Designing a minibinder against the putative N-acetyltransferase YjaB

Let's begin with the surface our binder covers on YjaB, a putative N-acetyltransferase from Pseudomonadota. Its strands present aliphatic and aromatic side chains alongside charged ones, its helices add more aromatic rings, and its loops carry several acidic groups.

Here is the target: MKHAHGATVRAYSDTADRMQLAEIWLDASRIGHPFLTEEDLLAQQAKVRDVYLPQAENWVAEIDGKPAGFIGLIDNFIGGLFVAPAAHGHGLGKALVLHAAKLKGALEVEVYADNLSAVAFYQRMGFVELLRHAHDDEGRPLEVIRMRRAA

And here is our starting minibinder, 69 residues long: MSEEARIVLEMLKEFLRENPSGEISRMSAWLFFRLREYAEELREELSEEERERLEAFLEFFRVYMGSVY

In silico complex, binder last:
Amino acid sequence: MKHAHGATVRAYSDTADRMQLAEIWLDASRIGHPFLTEEDLLAQQAKVRDVYLPQAENWVAEIDGKPAGFIGLIDNFIGGLFVAPAAHGHGLGKALVLHAAKLKGALEVEVYADNLSAVAFYQRMGFVELLRHAHDDEGRPLEVIRMRRAA
Amino acid sequence: MSEEARIVLEMLKEFLRENPSGEISRMSAWLFFRLREYAEELREELSEEERERLEAFLEFFRVYMGSVY
């Protein structure tokens, strides 16, 4: 299969991946979260690089031996799913979600309602809406959807 | 404080004792979401050090939240 061919999913390696995944996070977030300022993105990238990647359960999707996306998990909750923009169209998001589903069974995620491509992606992967919050965790009036995929 | 908030408080304190480095990867999703839900009540019952740890866990929602695919 083209998506399984040339793409692999492996465990995060802090010594090999931290800097590269922080760059993937930044590149993807500039496109997916245009409502955040550059200052916000750079501050968040530093926390992702230095605090969250070392402490979370991460799985890395590679194309031709190079990291191209990752998924961060807290138990069965998808804390984040990020695919390098240059690697879009290779099924990496699907591969990462299916890998997580194989490990965890049922999955949950929260996504901004205005990120229409992410919402559509999760719906195609079998996630359904459970509830919505009118504000994000920083209090912004940005609607957030909690979604769940059955095992 | 509510009965469920007290249960969450006890679970948080047990988690902190068992995980002194504070690695979130060992936390259940159930507890993680309950920390957000009961954060106001928990803050009232926690020491300053414990509140700092709670806030670090809650920051995962703020920074890791999002999917850009």

The binder meets this surface with its second and third helices, the loop before the second, and its tail. Each variant is made from the running best, which at first is the starting design. Every structure I describe, and every gain, loss or tie, is computed rather than measured.

1. If I had to sum up the prediction for M27H/F61Y/V68M/Y69H, it'd be far worse binding. In the starting design, the binder's Phe61 rests against target Asp137, and its tail residues Val68 and Tyr69 reach target Phe82, His88 and Phe121. The variant cannot be placed reliably on the target, so I can't single out a substitution to blame.

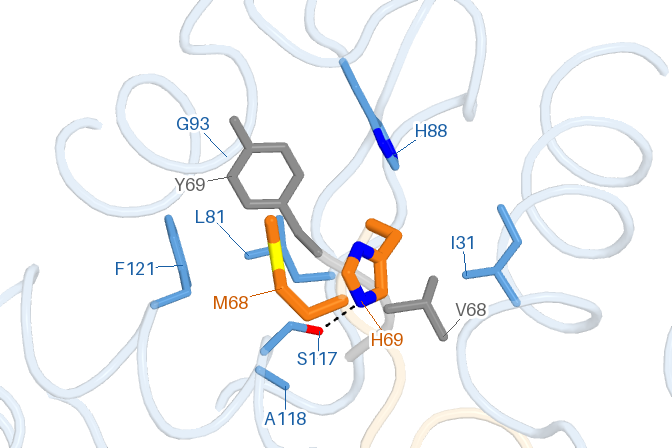
Y69H and V68M near target Leu81, His88 and Phe121, with old side chains gray, new ones orange and target residues blue. In every panel, a dashed line is a polar contact in that particular model; the text counts only contacts that most of the models share.

2. We examine binding for F33H/F60Y, and the predicted result is a gain over the running best. The binder's His33 keeps the old contacts with target Phe77 and Arg146. Its Tyr60 still meets target Tyr52 and adds Ala56 and Ile74, while its Phe61 picks up target Phe77 and Glu110. Broader packing may explain the gain, though neither substitution is tested alone. We carry both forward.

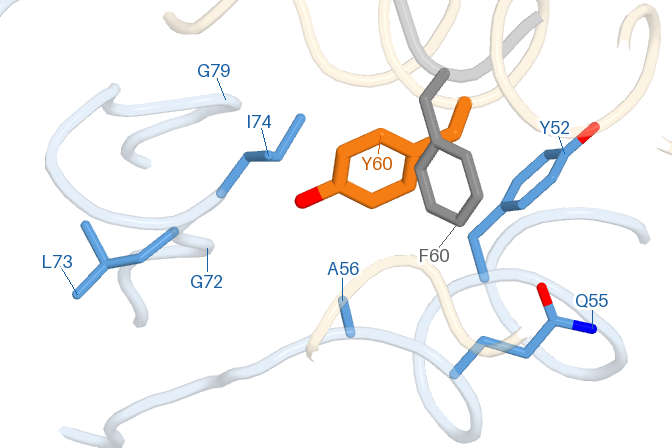
F60Y beside target Tyr52, Ala56 and Ile74.

3. For I24H/E59Q/Y60G/Y64N, the predicted affinity declines steeply, and no dependable pose emerges. The binder gives up two aromatic rings on its third helix, the isoleucine against target Ala56 and Ile74, and the charge that pairs with target Lys47. Glycine also tends to loosen a helix, so there are several plausible causes.

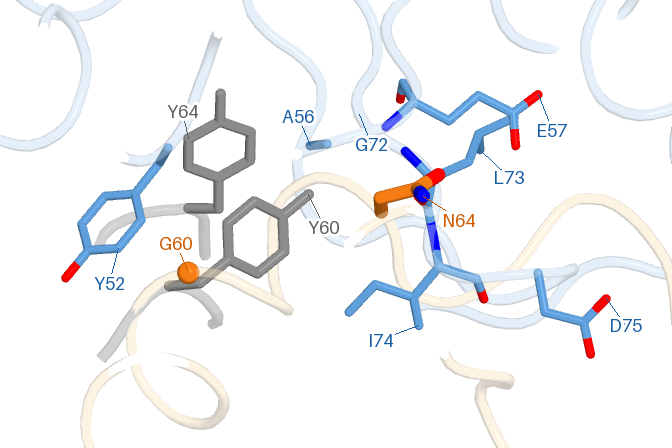
Y64N and Y60G, laid onto the earlier design's pose, near target Tyr52, Ala56 and Ile74.

4. Consider R62A, which is predicted to worsen binding greatly. The binder's Arg62 lies against target Asp137 and Glu138 and forms a salt bridge with the latter. Alanine has neither the reach nor the charge, and the binder's placement becomes uncertain. I infer that this acidic loop is an important anchoring point.

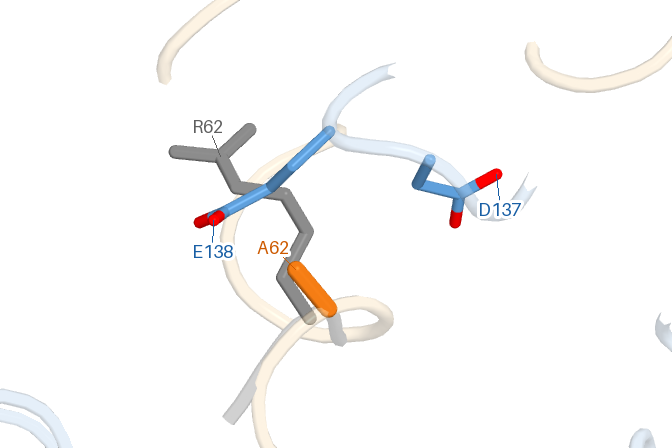
R62A next to target Asp137 and Glu138.

5. My short verdict on M27W/F61L is much weaker predicted binding, with no trustworthy pose. The binder's Met27 only grazes target Ile74 and Asp75, whereas its Phe61 sits against target Phe77, Glu110 and Asp137. Added bulk at the first position or the lost ring at the second could be responsible.

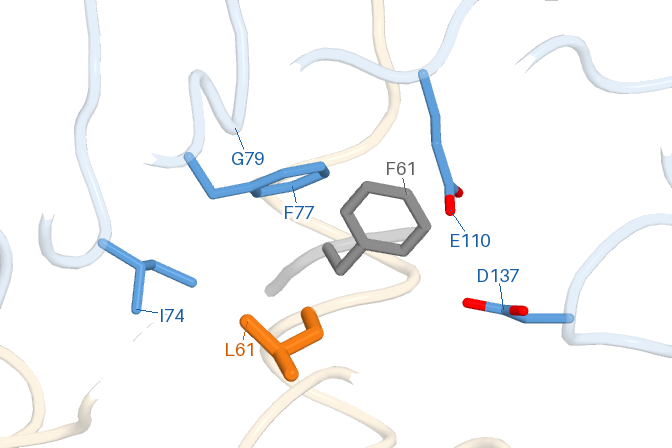
F61L with target Phe77, Glu110 and Asp137.

6. When we examine binding for V68R, the computed result is rough parity with the running best. The binder's valine touches target Leu81 and Phe121. Arginine instead lies along target Ala28 and Phe82 and hydrogen-bonds to Ser29, His33 and the Leu81 backbone. New hydrogen bonds need not bring a net gain, perhaps because polar groups must shed water to make them. We keep valine.

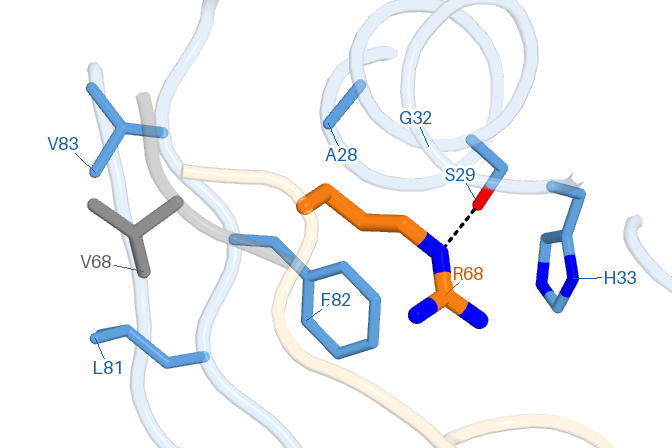
V68R among target Ala28, Ser29, His33 and Phe82.

7. For F32M/V68I, the modelled affinity declines. The binder's Met32 retains target Ile74 and adds Phe77, and its Ile68 trades packing against target Leu81 and Phe121 for Ala28 and Phe82. Elsewhere, binder Phe61 loses target Glu110, and binder Met65 loses target Val111. With changes in both directions, the contacts don't clearly explain the decline.

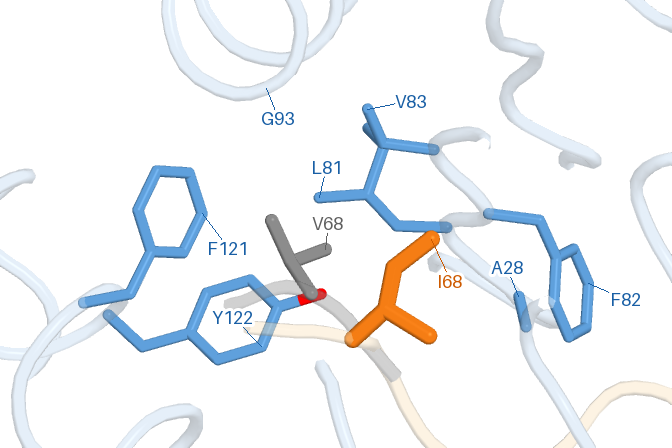
V68I near target Ala28, Leu81 and Phe82.

8. Now take F32W/R62Y/M65G/V68D, which is expected to weaken binding severely. The pose shifts. The binder's Trp32 gains target Phe77 and its Asp68 meets target Phe82, but its Tyr62 cannot form the salt bridge to target Glu138. Binder Gly65 also gives up methionine's packing across target Glu110, Val111, Tyr112 and Val144. I suspect those losses, although their effects can't be separated here.

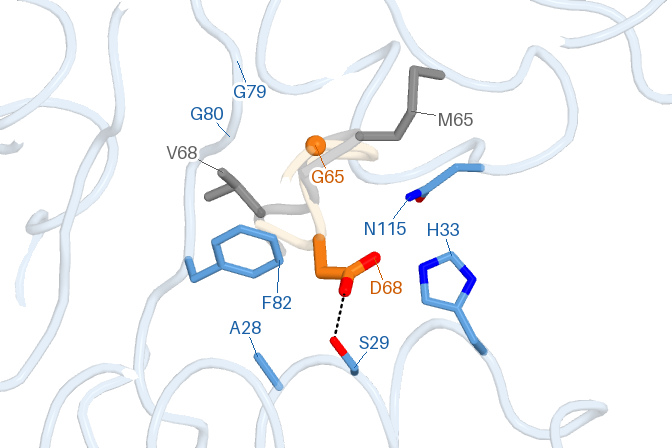
V68D and M65G with target Gly79, Gly80 and Phe82.

9. To sum up A29F briefly, predicted binding is far worse. The binder's Ala29 sits against target Asp75 and hydrogen-bonds to it through its own backbone. With phenylalanine, there is no convincing bound arrangement. Such a close approach probably leaves too little room for a ring.

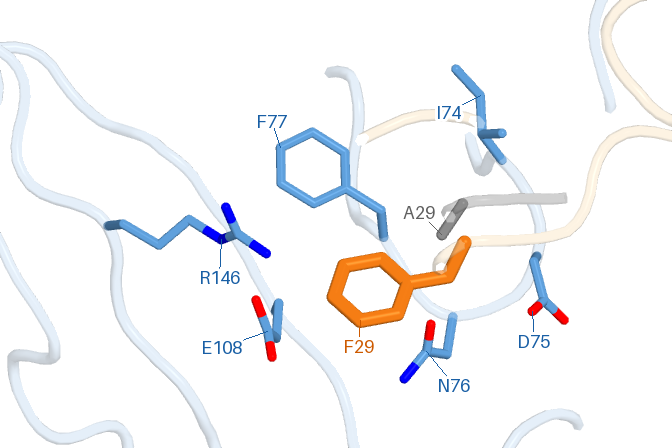
A29F beside target Ile74, Asp75 and Asn76.

10. Next we examine A29W/A56Y/F61M/Y69Q, and the result is a large predicted loss of binding, with the pose left in doubt. The binder loses the rings of Phe61, by target Phe77, and Tyr69, by target His88. It also puts a bulky residue where its Ala29 meets target Asp75, which fits the crowding idea without proving it.

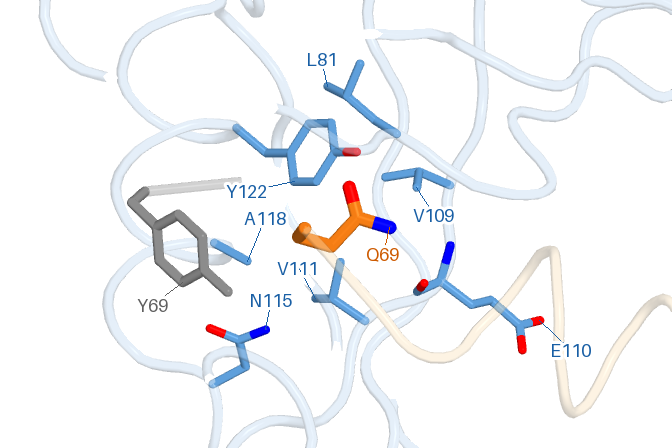
Y69Q, superimposed on the earlier design's pose, near target Leu81, Asn115 and Tyr122.

11. For R62D, the computed affinity falls sharply. The binder's aspartate still touches target Glu138, but the salt bridge is gone, and a negative charge now sits close to both target Asp137 and Glu138. Repulsion probably contributes. Since neutral alanine also does badly, this site seems to need what arginine supplies: a positive charge on a long side chain.

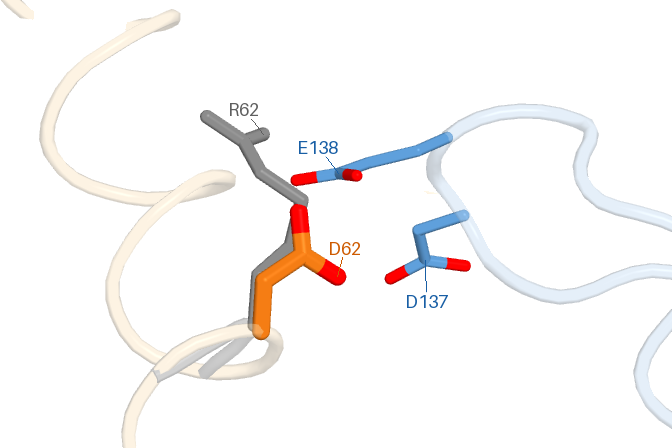
R62D alongside target Asp137 and Glu138.

12. Consider S28V, which is predicted to make binding much worse. The binder's Ser28, just before the second helix, only brushes target Ile74 and Asp75, yet the variant has no reliable pose. The contacts don't account for this. Possibly a branched, nonpolar side chain disturbs the turn into the helix.

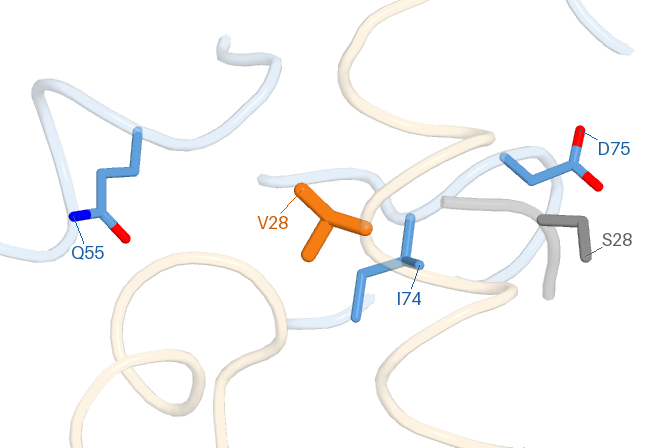
S28V, placed on the earlier design's pose, with target Gln55, Ile74 and Asp75.

13. If I had to sum up the prediction for Y64M in a word, it'd be better. The binder's tyrosine lies against target Val48, Gly79, Gly80 and Phe82. Methionine keeps Val48 and reaches target Trp25 and Phe70, suggesting that a flexible, nonpolar chain suits this hydrophobic pocket. Binder Gly66 and Ser67 also gain hydrogen bonds to target Leu81 and Tyr122, respectively. This becomes the running best.

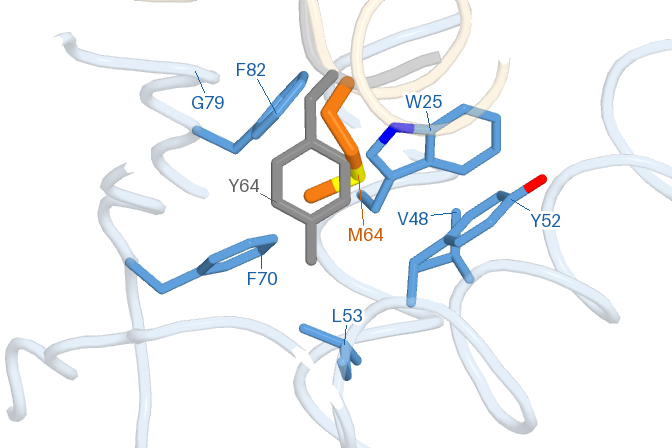
Y64M among target Trp25, Val48 and Phe70.

14. Turning to binding for E23L/F61L/V68T/Y69W, we find a predicted loss relative to the running best. The binder's Leu23 settles against target Gln55, and its tail rearranges, with Thr68 on target Leu81 and Tyr122, and Trp69 on target Ile31. Binder Leu61 keeps target Phe77 but loses Gly79, Glu110 and Asp137. That reduced coverage is one possible cause.

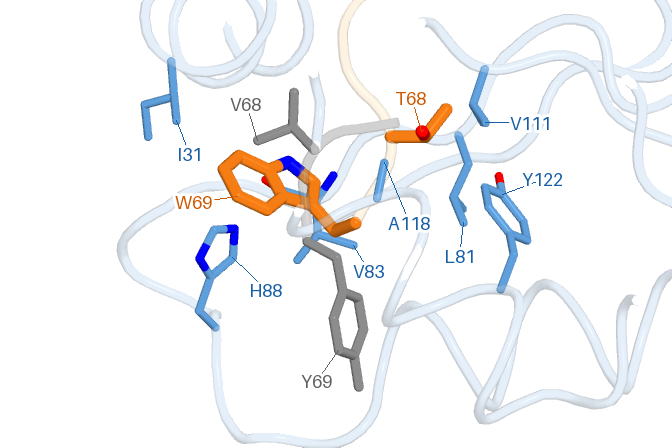
Y69W and V68T near target Ile31, Leu81 and Tyr122.

15. For I24L/A56I/S67A/V68R, the predicted affinity improves. Where the binder's Ala56 hardly reaches the target, Ile56 packs against target Val51 and Gln55, and binder Leu24 also leans on that glutamine. Binder Ala67 exchanges hydrogen bonds with target Asn115 and Tyr122 for contact with Phe82, and binder Arg68 rests on target Leu81. The added packing may outweigh the lost polar contacts, including binder Glu59's salt bridge to target Lys47. The credit belongs to the set, and all four go forward.

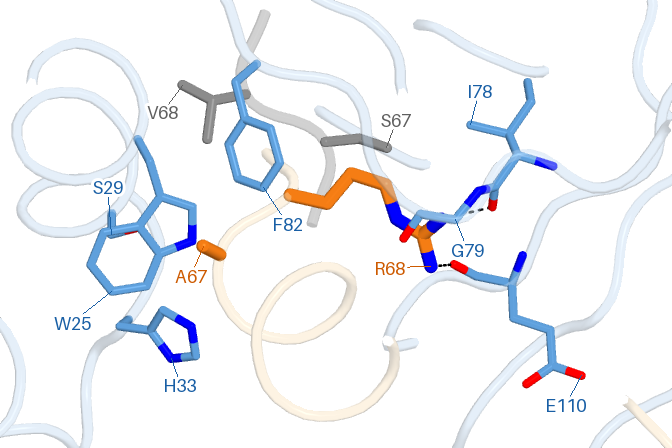
V68R and S67A, with the old binder laid onto the new pose, near target Ser29, His33 and Phe82.

16. Consider the reversal M64Y, which is expected to worsen binding. The binder's tyrosine keeps target Val48 and Phe82 and adds Tyr52, Gly79 and Gly80, but loses Phe70. Binder Ile56 also comes away from target Val51 and Gln55, as though the ring displaces the helix. Methionine is now favored in two backgrounds, so it stays.

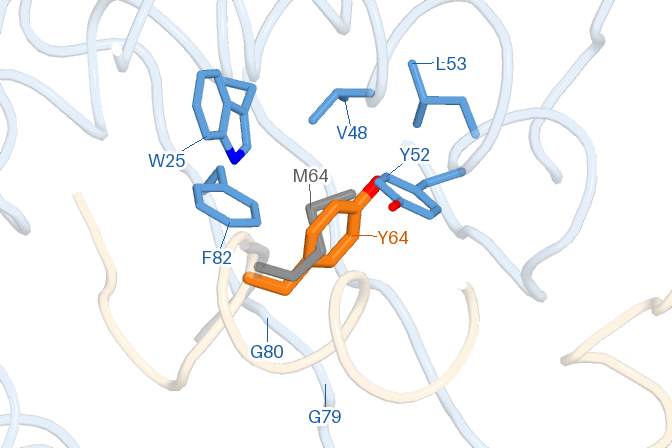
M64Y with target Val48, Tyr52 and Phe82.

17. My summary of H33W/F61H/M65V/A67F is far weaker predicted binding. There are new contacts: binder Trp33 reaches target Glu110, binder His61 hydrogen-bonds to target Glu110 and Asp137, and binder Phe67 adds target Gly32 and His33. But the binder's short Val65 only skims the strand that methionine covers, and its Ile56 loses its packing. Those losses may outweigh the additions.

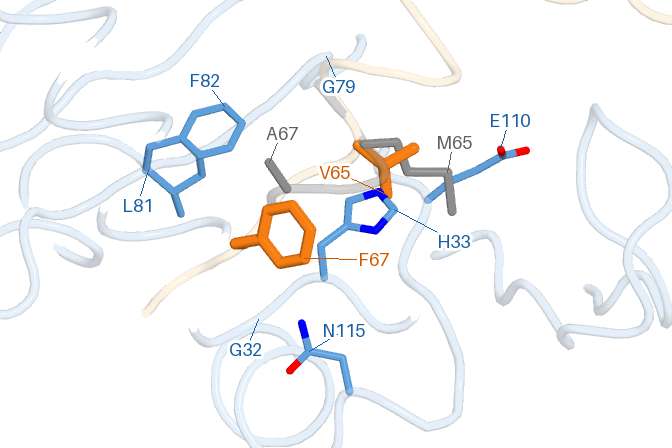
M65V and A67F near target Gly32, His33, Phe82 and Glu110.

The overall best is therefore variant 15, which carries I24L/F33H/A56I/F60Y/Y64M/S67A/V68R. It is predicted to bind far better than the starting design, and its interface is modelled with confidence.

Here is its sequence: MSEEARIVLEMLKEFLRENPSGELSRMSAWLFHRLREYAEELREELSEEERERLEIFLEYFRVMMGARY

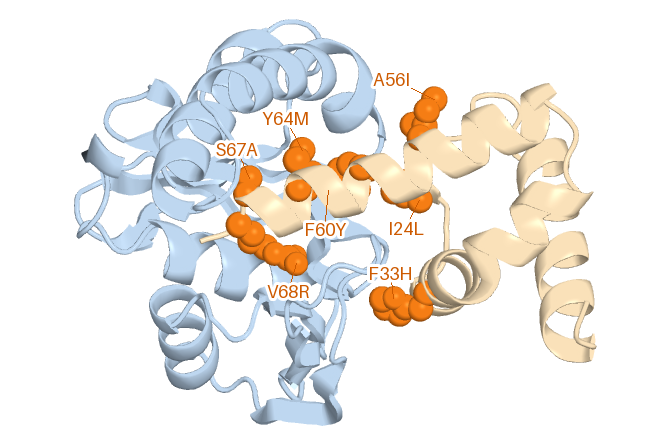
The whole final complex, with the target pale blue, the binder pale orange and side chains that differ from the start as orange spheres.

So what does this target want from a binder? The predictions favor a third helix with broad packing and a well-placed positive charge. The clearest evidence supports binder Arg62 beside target Glu138, and flexible, nonpolar Met64 among target Val48, Phe70 and Phe82. Grouped substitutions suggest, less firmly, that the binder benefits from aliphatic Ile56, aromatic Tyr60 and Phe61, and long Met65 across the target's strands. Outside that helix, the predictions favor keeping binder Ser28 and Ala29 small near target Asp75, while binder position 68 accepts valine or arginine.

They argue against removing or reversing the binder's charge at 62, putting tyrosine back at 64, branching at 28 or adding a ring at 29. More tentatively, they also disfavor shortening its Met65 or replacing its Phe61.